Engineer: The target is a DUF86 domain-containing protein from Lentisphaerota, possibly just one domain of it: MDNMLIMNKIESLRRCIGRIREKTPETSAQLESDLDLQDIVTVNLERAVQASVDIAAHIIADIESPAPETMSEAFVIIEKKGFISKDVSARMQKAVAFRNIAVHAYQKMNWNIVHKIATEGIRDFVEFTRQISEKLENAADRRPTTENR

The starting design is a 94-residue minibinder: MKERIRRILEKHKPELLEILEKKGAKAFVKAVLSIAEKEDVEEGDEIGELVGLEEFIKLVERPEVLKDLKKDPELYAELAIGAYRRQKEEEEAQ

This is the structural model for those sequences.
Amino acid sequence: MDNMLIMNKIESLRRCIGRIREKTPETSAQLESDLDLQDIVTVNLERAVQASVDIAAHIIADIESPAPETMSEAFVIIEKKGFISKDVSARMQKAVAFRNIAVHAYQKMNWNIVHKIATEGIRDFVEFTRQISEKLENAADRRPTTENR
Amino acid sequence: MKERIRRILEKHKPELLEILEKKGAKAFVKAVLSIAEKEDVEEGDEIGELVGLEEFIKLVERPEVLKDLKKDPELYAELAIGAYRRQKEEEEAQ
């Protein structure tokens, strides 16, 4: 049961990554001049962060660890429990900081930095999902690999 | 994150946390920037450059963001330096 919920959230995260890749224009100037692209890219970055936090929170509940007090703390906990590396944990905590800024300062954002996050930073979400998926497969007691899709 | 910035923030962390608890997030940010200036720290975290210093201070005074700052004061110190750097660059481009 718990792995199914986590896998559903991973699929949601992958869809966000796909939309960001599809909709992020070639240059930051194009992003700064197009309110529709700004909305699409920002919403999907925010949703990617939220989906990542939801995955971490679900793992924490499954291992019966105390609930995190903040979104960033969720990543610290699963790092200490061995689900993600220290580097991925640090990068995901920065993703939460980005989300906090985007939610509250949208009209003042530096779209050059947003463009850099959308083009270079989405790799952090990809590596996060890879590390989580790997740990879930190892914990599943060697079920036939054709069943893990 | 540079090793020098990490050492400086870790060295001052007890003082910064006390300022945060007693005087609030704006005072915390000002203290971080004073330390960065004294120690000649030029580069923070690029995520902080998303906004200028005025907007960053408003952000960290929000209750939900303040919770994150309290749990990770070193990160938010680096973000503050980034926001300050953006503000200085914009002023100098005039």
């Amino acid at each position: 049961m718990d792995n199914m919920l986590i896998m559903n959230k991973i699929e949601s995260l992958r869809r966000c990554i796909g939309r960001i890749r599809e909709k992020t224009p070639e240059t930051s100037a194009q992003l700064e001049s197009d309110l529709d692209l700004q909305d699409i890219v920002t919403v999907n970055l925010e949703r990617a962060v939220q989906a990542s936090v939801d995955i971490a929170a679900h793992i924490i509940a499954d291992i019966e660890s105390p609930a995190p007090e903040t979104m960033s703390e969720a990543f610290v906990i699963i790092e200490k429990k061995g689900f993600i590396s220290k580097d991925v944990s640090a990068r995901m905590q920065k993703a939460v900081a980005f989300r906090n800024i985007a939610v509250h300062a949208y009209q003042k954002m530096n779209w050059n930095i947003v463009h850099k996050i959308a083009t270079e930073g989405i790799r952090d979400f990809v590596e996060f999902t890879r590390q989580i998926s790997e740990k879930l497969e190892n914990a599943a007691d060697r079920r036939p690999t054709t069943e893990n899709r | 994150m540079k090793e020098r910035i990490r050492r400086i923030l870790e060295k001052h962390k007890p003082e910064l946390l006390e300022i945060l608890e007693k005087k609030g997030a704006k005072a915390f940010v000002k203290a971080v920037l004073s330390i960065a200036e004294k120690e000649d720290v030029e580069e923070g975290d690029e995520i902080g450059e998303l906004v200028g210093l005025e907007e960053f201070i408003k952000l960290v005074e929000r209750p939900e963001v303040l919770k994150d700052l309290k749990k990770d004061p070193e990160l938010y110190a680096e973000l503050a330096i980034g926001a300050y750097r953006r503000q200085k660059e914009e002023e100098e481009a005039q």

Where do they meet?

Analyst: Mainly on the target's helical stretches from Gln93 to His104 and Ile113 to Ile117, the loop between them, and a patch around Glu69 and Thr70. The site mixes hydrophobic residues, such as Phe98 and Ile101, with polar and charged ones. All structures and binding outcomes here are computed, and none is measured experimentally.

Engineer: What does E46Q do, in the binder's third helix?

Analyst: Predicted affinity is essentially unchanged. Glu46 lies against the target's Lys116 and forms a salt bridge with it, whereas neutral glutamine rests on the target's Ile113. The charge pair appears dispensable, and the starting design remains the best design so far.

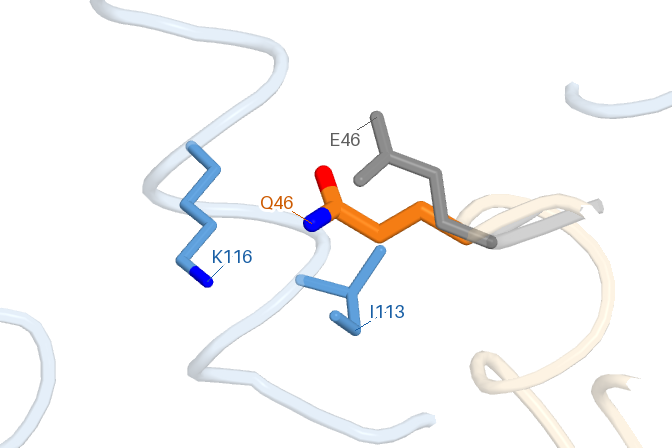
E46Q beside the target's Ile113 and Lys116, with the old side chain in gray, the new one in orange and target residues in blue. Throughout, dashed lines are the polar contacts of just the one model drawn; the text counts only contacts that most of the models share.

Engineer: And Y76V, in the sixth helix?

Analyst: That is a predicted loss. Tyr76 hydrogen bonds to the target's Asn100, while valine makes no lasting contact with the target, probably because it is too short. The binder's Lys71 picks up the target's Thr70, but that does not compensate, so tyrosine stays.

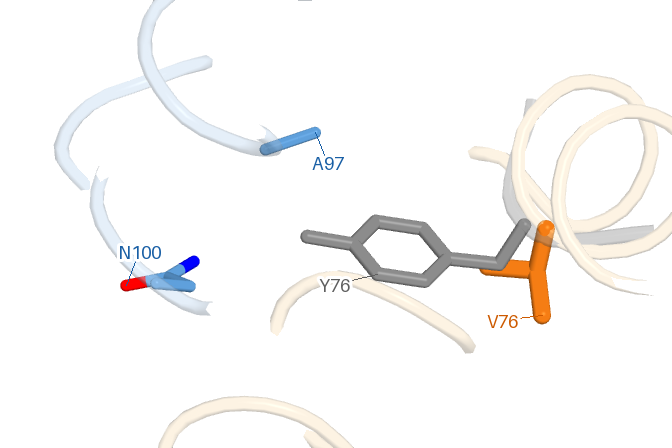
Y76V with the target's Ala97 and Asn100.

Engineer: How does E64T fare, in the fifth helix?

Analyst: The candidate is predicted to bind about as well as the start. Glu64 hydrogen bonds to the target's His104, and the shorter threonine has no consistent target contact. That bond seems to contribute little, but removing it brings no advantage, so Glu64 remains.

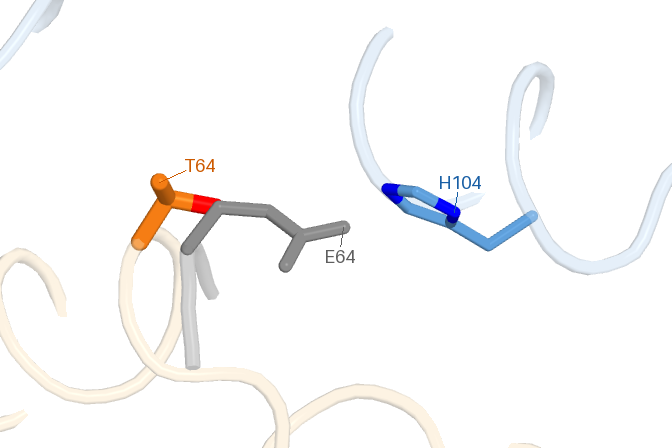
E64T near the target's His104.

Engineer: Back at position 46, what about E46I?

Analyst: Predicted affinity decreases sharply, and the change is discarded. Glu46 pairs with the target's Lys116, but with isoleucine the binder cannot be placed reliably, so there are no new contacts to interpret. Since glutamine is tolerated, lost charge alone is an unlikely cause. A hydrophobic, beta-branched residue may simply suit this spot poorly.

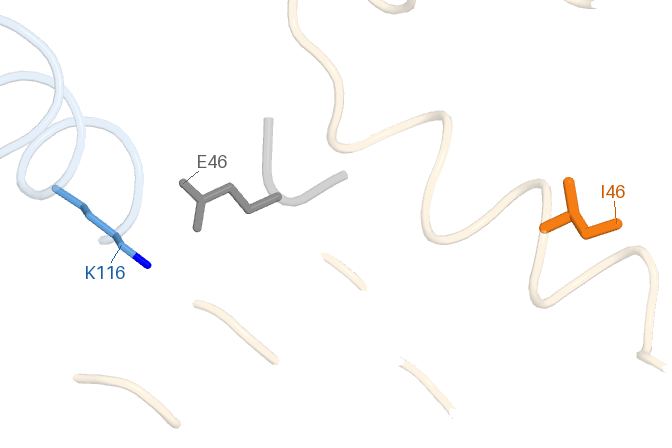
E46I, laid onto the earlier design's pose, with the target's Lys116.

Engineer: What happens with Y76S?

Analyst: It is computed to be unfavorable. Serine keeps a hydroxyl, yet the bond to the target's Asn100 disappears with nothing replacing it at this position, although the binder's Asp68 gains one to the target's Ser72. Taken with valine, this suggests that tyrosine's reach matters, so it is retained.

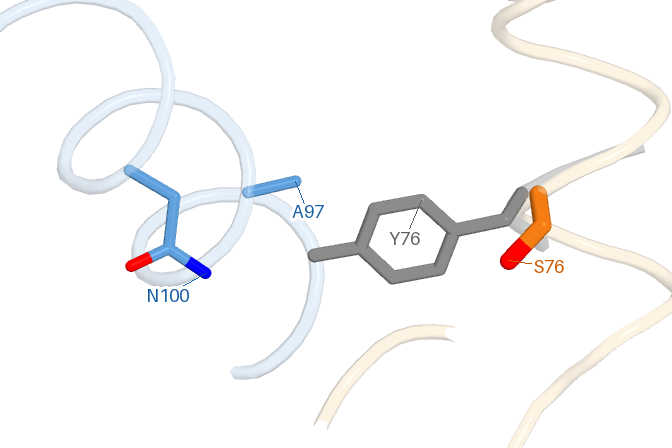
Y76S with the target's Ala97 and Asn100.

Engineer: And E64S?

Analyst: There is no clear predicted gain or loss. Serine only grazes the target's His104, where glutamate makes a hydrogen bond. As with threonine, a small polar residue appears sufficient, and the design stays as it is.

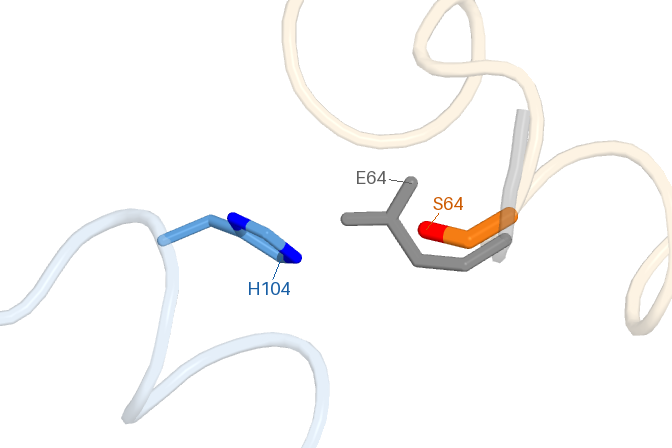
E64S near the target's His104.

Engineer: What does L50H do, in the third helix?

Analyst: It brings a large predicted loss. Leu50 nestles among the target's Phe98, Ile101 and Ile113, and its backbone hydrogen bonds to that of Asn110. Histidine keeps Ile101 and touches Met109 and Asn110, but loses Phe98, Ile113 and the backbone bond. A polar ring probably fits this hydrophobic pocket badly, so leucine stays.

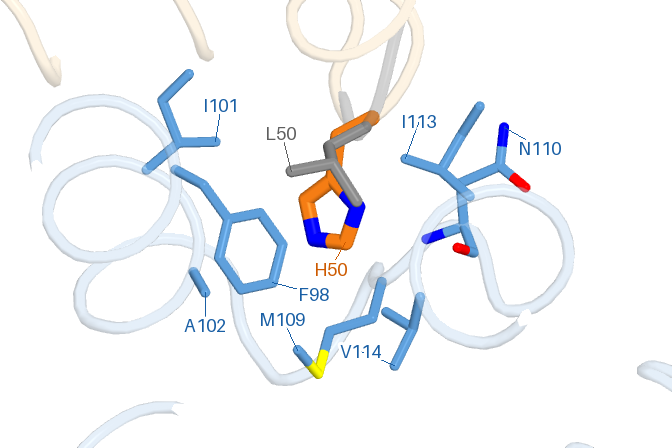
L50H among the target's Phe98, Ile101, Met109, Asn110 and Ile113.

Engineer: How about R62N, in the loop after the fourth helix?

Analyst: Predicted affinity holds about level. Arg62 lies against the target's His104 and hydrogen bonds to it, while asparagine hardly reaches it. The binder's Glu64 loses its bond to His104 too, which suggests that polar bonds to this histidine are optional. The change is not adopted.

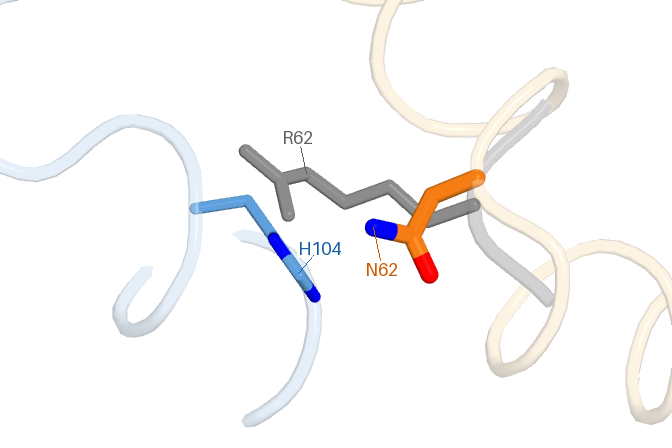
R62N near the target's His104.

Engineer: What comes of L50W?

Analyst: This candidate is predicted to bind far worse and is set aside. Tryptophan keeps leucine's contacts with the target's Phe98 and Ile101, along with the backbone bond to Asn110. It loses Ile113 and reaches Ala102, Met109, Val114 and Ile117. Touching more of the target does not help, perhaps because the bulky ring disturbs the fit.

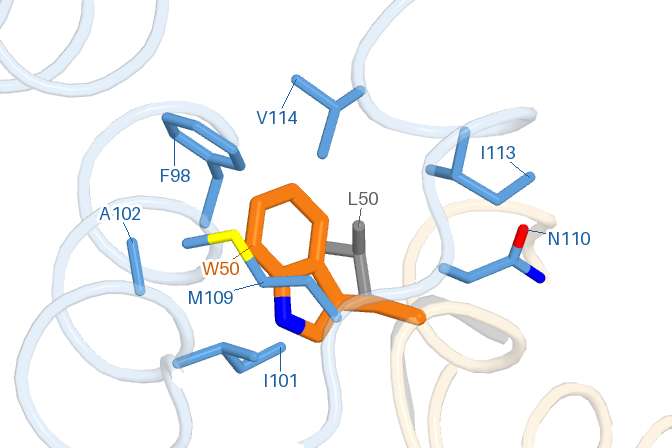
L50W among the target's Phe98, Ile101, Ala102, Met109, Ile113 and Val114.

Engineer: And K67Q, in the fifth helix?

Analyst: It is computed to be neutral. Lysine and glutamine both rest against the target's Thr70, so the positive charge seems unnecessary for that contact. Lys67 is left in place.

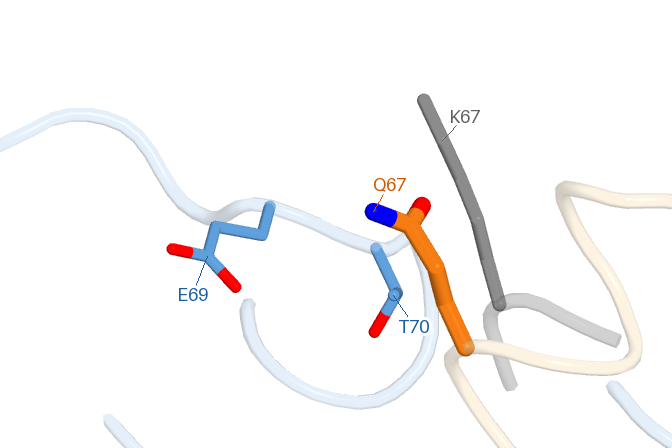
K67Q beside the target's Glu69 and Thr70.

Engineer: What about V65R, in the same helix?

Analyst: Predicted affinity is about the same. Arginine leans on the target's Asn100 just as valine does. Other contacts shift: the binder's Ile47 trades the target's Ile117 for Lys94, and its Arg62 loses the hydrogen bond to His104. The position appears to have room for a long, charged side chain, but valine remains.

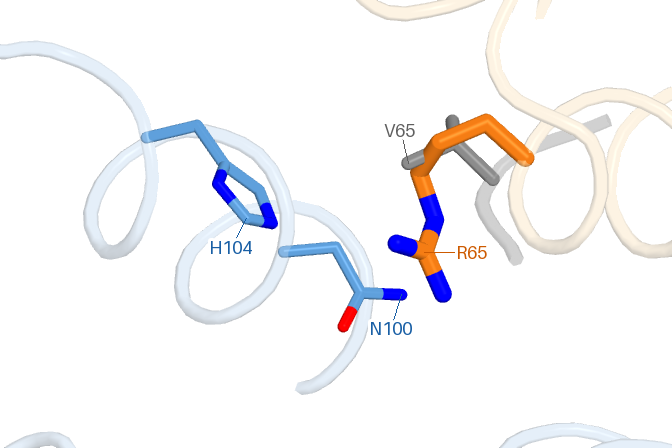
V65R with the target's Asn100 and His104.

Engineer: How does L50F turn out?

Analyst: It is computed to be strongly unfavorable. Phenylalanine preserves contact with the target's Phe98 and Ile101 and the backbone bond to Asn110, but exchanges Ile113 for Ala102 and Met109. Histidine, tryptophan and phenylalanine all lose Ile113, so I infer that the pocket prefers leucine's branched shape to a flat ring. The start is still the best design so far.

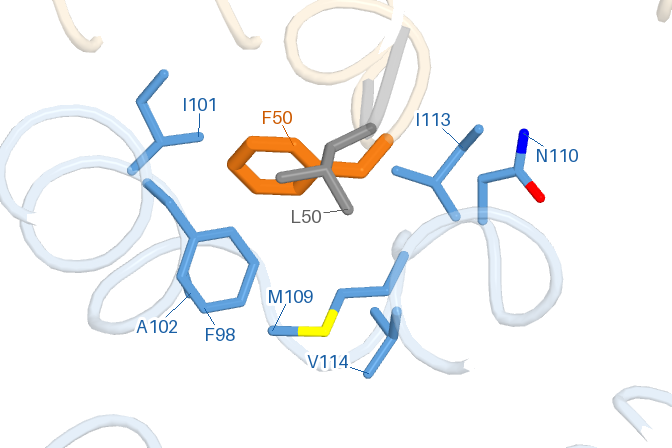
L50F among the target's Phe98, Ile101, Ala102, Met109 and Ile113.

Engineer: What does D72N do, in the loop before the sixth helix?

Analyst: Predicted affinity increases, making this the best design so far. The binder's Asp72 only brushes the target's Gln93, whereas asparagine hydrogen bonds to it. An amide can donate as well as accept hydrogen bonds, which may explain the better match. Other contacts move too: the binder's Asp68 switches from the target's Thr70 to Ser72, and Glu49 loses its backbone bond to the target's Asn110. The new bond may therefore be only part of the reason.

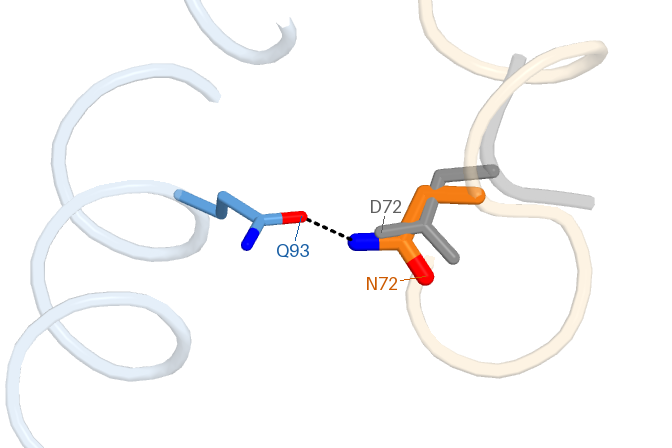
D72N beside the target's Gln93.

Engineer: With Asn72 in place, what about L59I, in the fourth helix?

Analyst: That is a predicted gain, and the candidate becomes the best design so far. Leu59 touches the target's Asn100, Ile101 and His104, and isoleucine keeps only Ile101 and His104. However, the binder's Glu49 recovers its bond to the target's Asn110, and Glu55 leaves the target's Lys108 to lie against Tyr106 and hydrogen bond to its backbone. Isoleucine's different branching may seat the helix better against that loop.

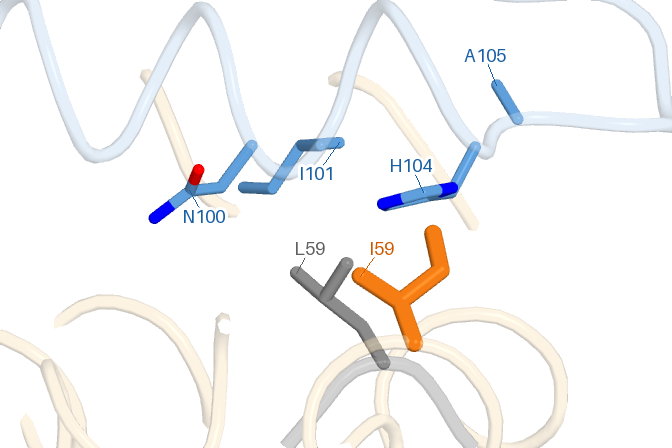
L59I with the target's Asn100, Ile101, His104 and Ala105.

Engineer: On the design carrying D72N+L59I, how does R62K fare?

Analyst: Predicted affinity is no higher or lower to any clear degree. Lysine still lies against the target's His104 but lacks arginine's hydrogen bond. This agrees with the asparagine candidate in suggesting that the bond matters little, and Arg62 stays.

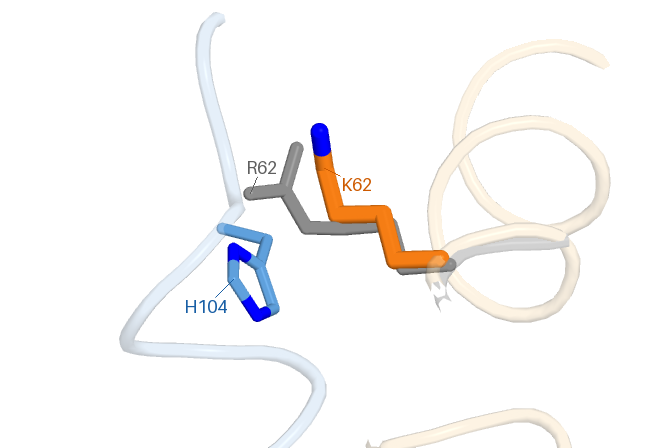
R62K near the target's His104.

Engineer: And E55N, in the fourth helix?

Analyst: It is predicted to bind much the same. Glutamate and asparagine both contact the target's Tyr106 and Gln107 and hydrogen bond to their backbone, which apparently does not require a charge. The binder's Val51 gains contact with the target's Ala105, and Gly52 a backbone bond to Gln107, without evident benefit. Glu55 is kept.

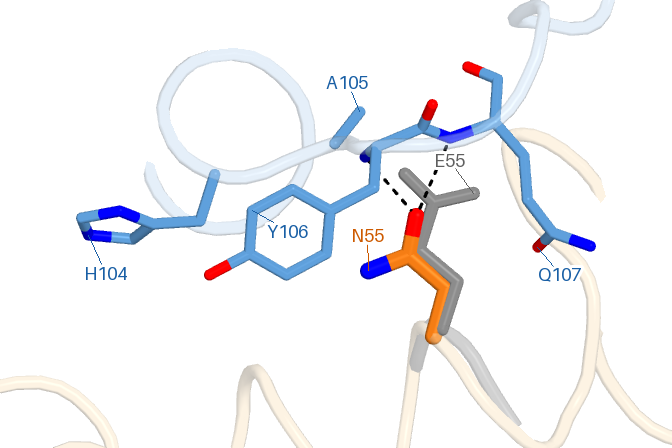
E55N beside the target's His104, Ala105, Tyr106 and Gln107.

Engineer: What does K58R do, a turn along that helix?

Analyst: The computed effect on binding is negligible. Lys58 rests on the target's Tyr106, and arginine keeps that contact while adding a hydrogen bond. A bond between such polar groups may do little more than replace bonds to water. The change is not carried forward.

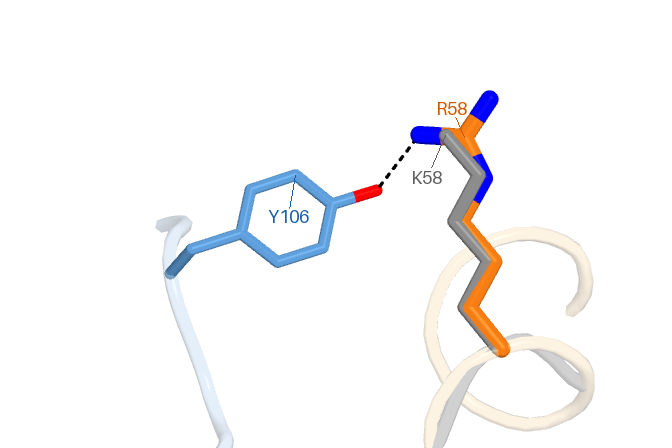
K58R beside the target's Tyr106.

Engineer: Which design is best overall?

Analyst: The one carrying D72N+L59I, which is predicted to bind far better than the start, with a confidently modelled interface. Its sequence is: MKERIRRILEKHKPELLEILEKKGAKAFVKAVLSIAEKEDVEEGDEIGELVGLEEFIKIVERPEVLKDLKKNPELYAELAIGAYRRQKEEEEAQ

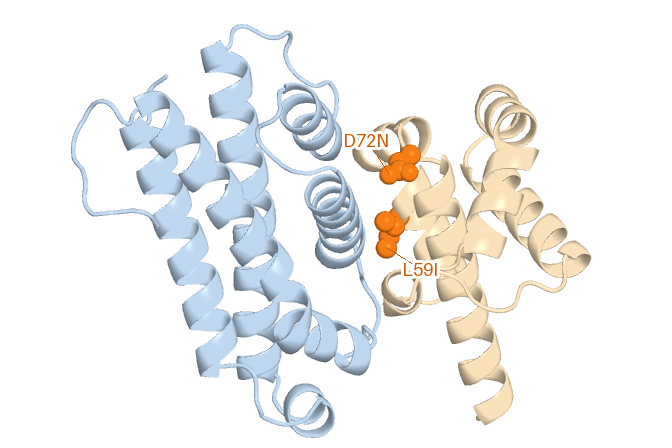
The whole final complex, with the target in pale blue, the binder in pale orange and the side chains changed by D72N+L59I as orange spheres.

Engineer: So what does this target want from a binder?

Analyst: The predictions favor a closely fitted aliphatic center. That means leucine at binder position 50, against the target's Phe98, Ile101 and Ile113, and isoleucine at 59, against Ile101 and His104. The binder's Ile47, Val51 and Phe56 also cover this hydrophobic surface, though no candidate changes them.

Around that center, the predictions favor tyrosine at binder position 76, long enough to reach the target's Asn100, and asparagine at 72 to pair with Gln93. Position 46 accepts glutamate or glutamine, both long and polar. Binder positions 55, 58, 62, 64, 65 and 67 tolerate the polar or charged replacements tried, and neither gaining nor losing a hydrogen bond there moves predicted affinity much. What the predictions disfavor is an aromatic ring at 50, a short side chain at 76 and isoleucine at 46.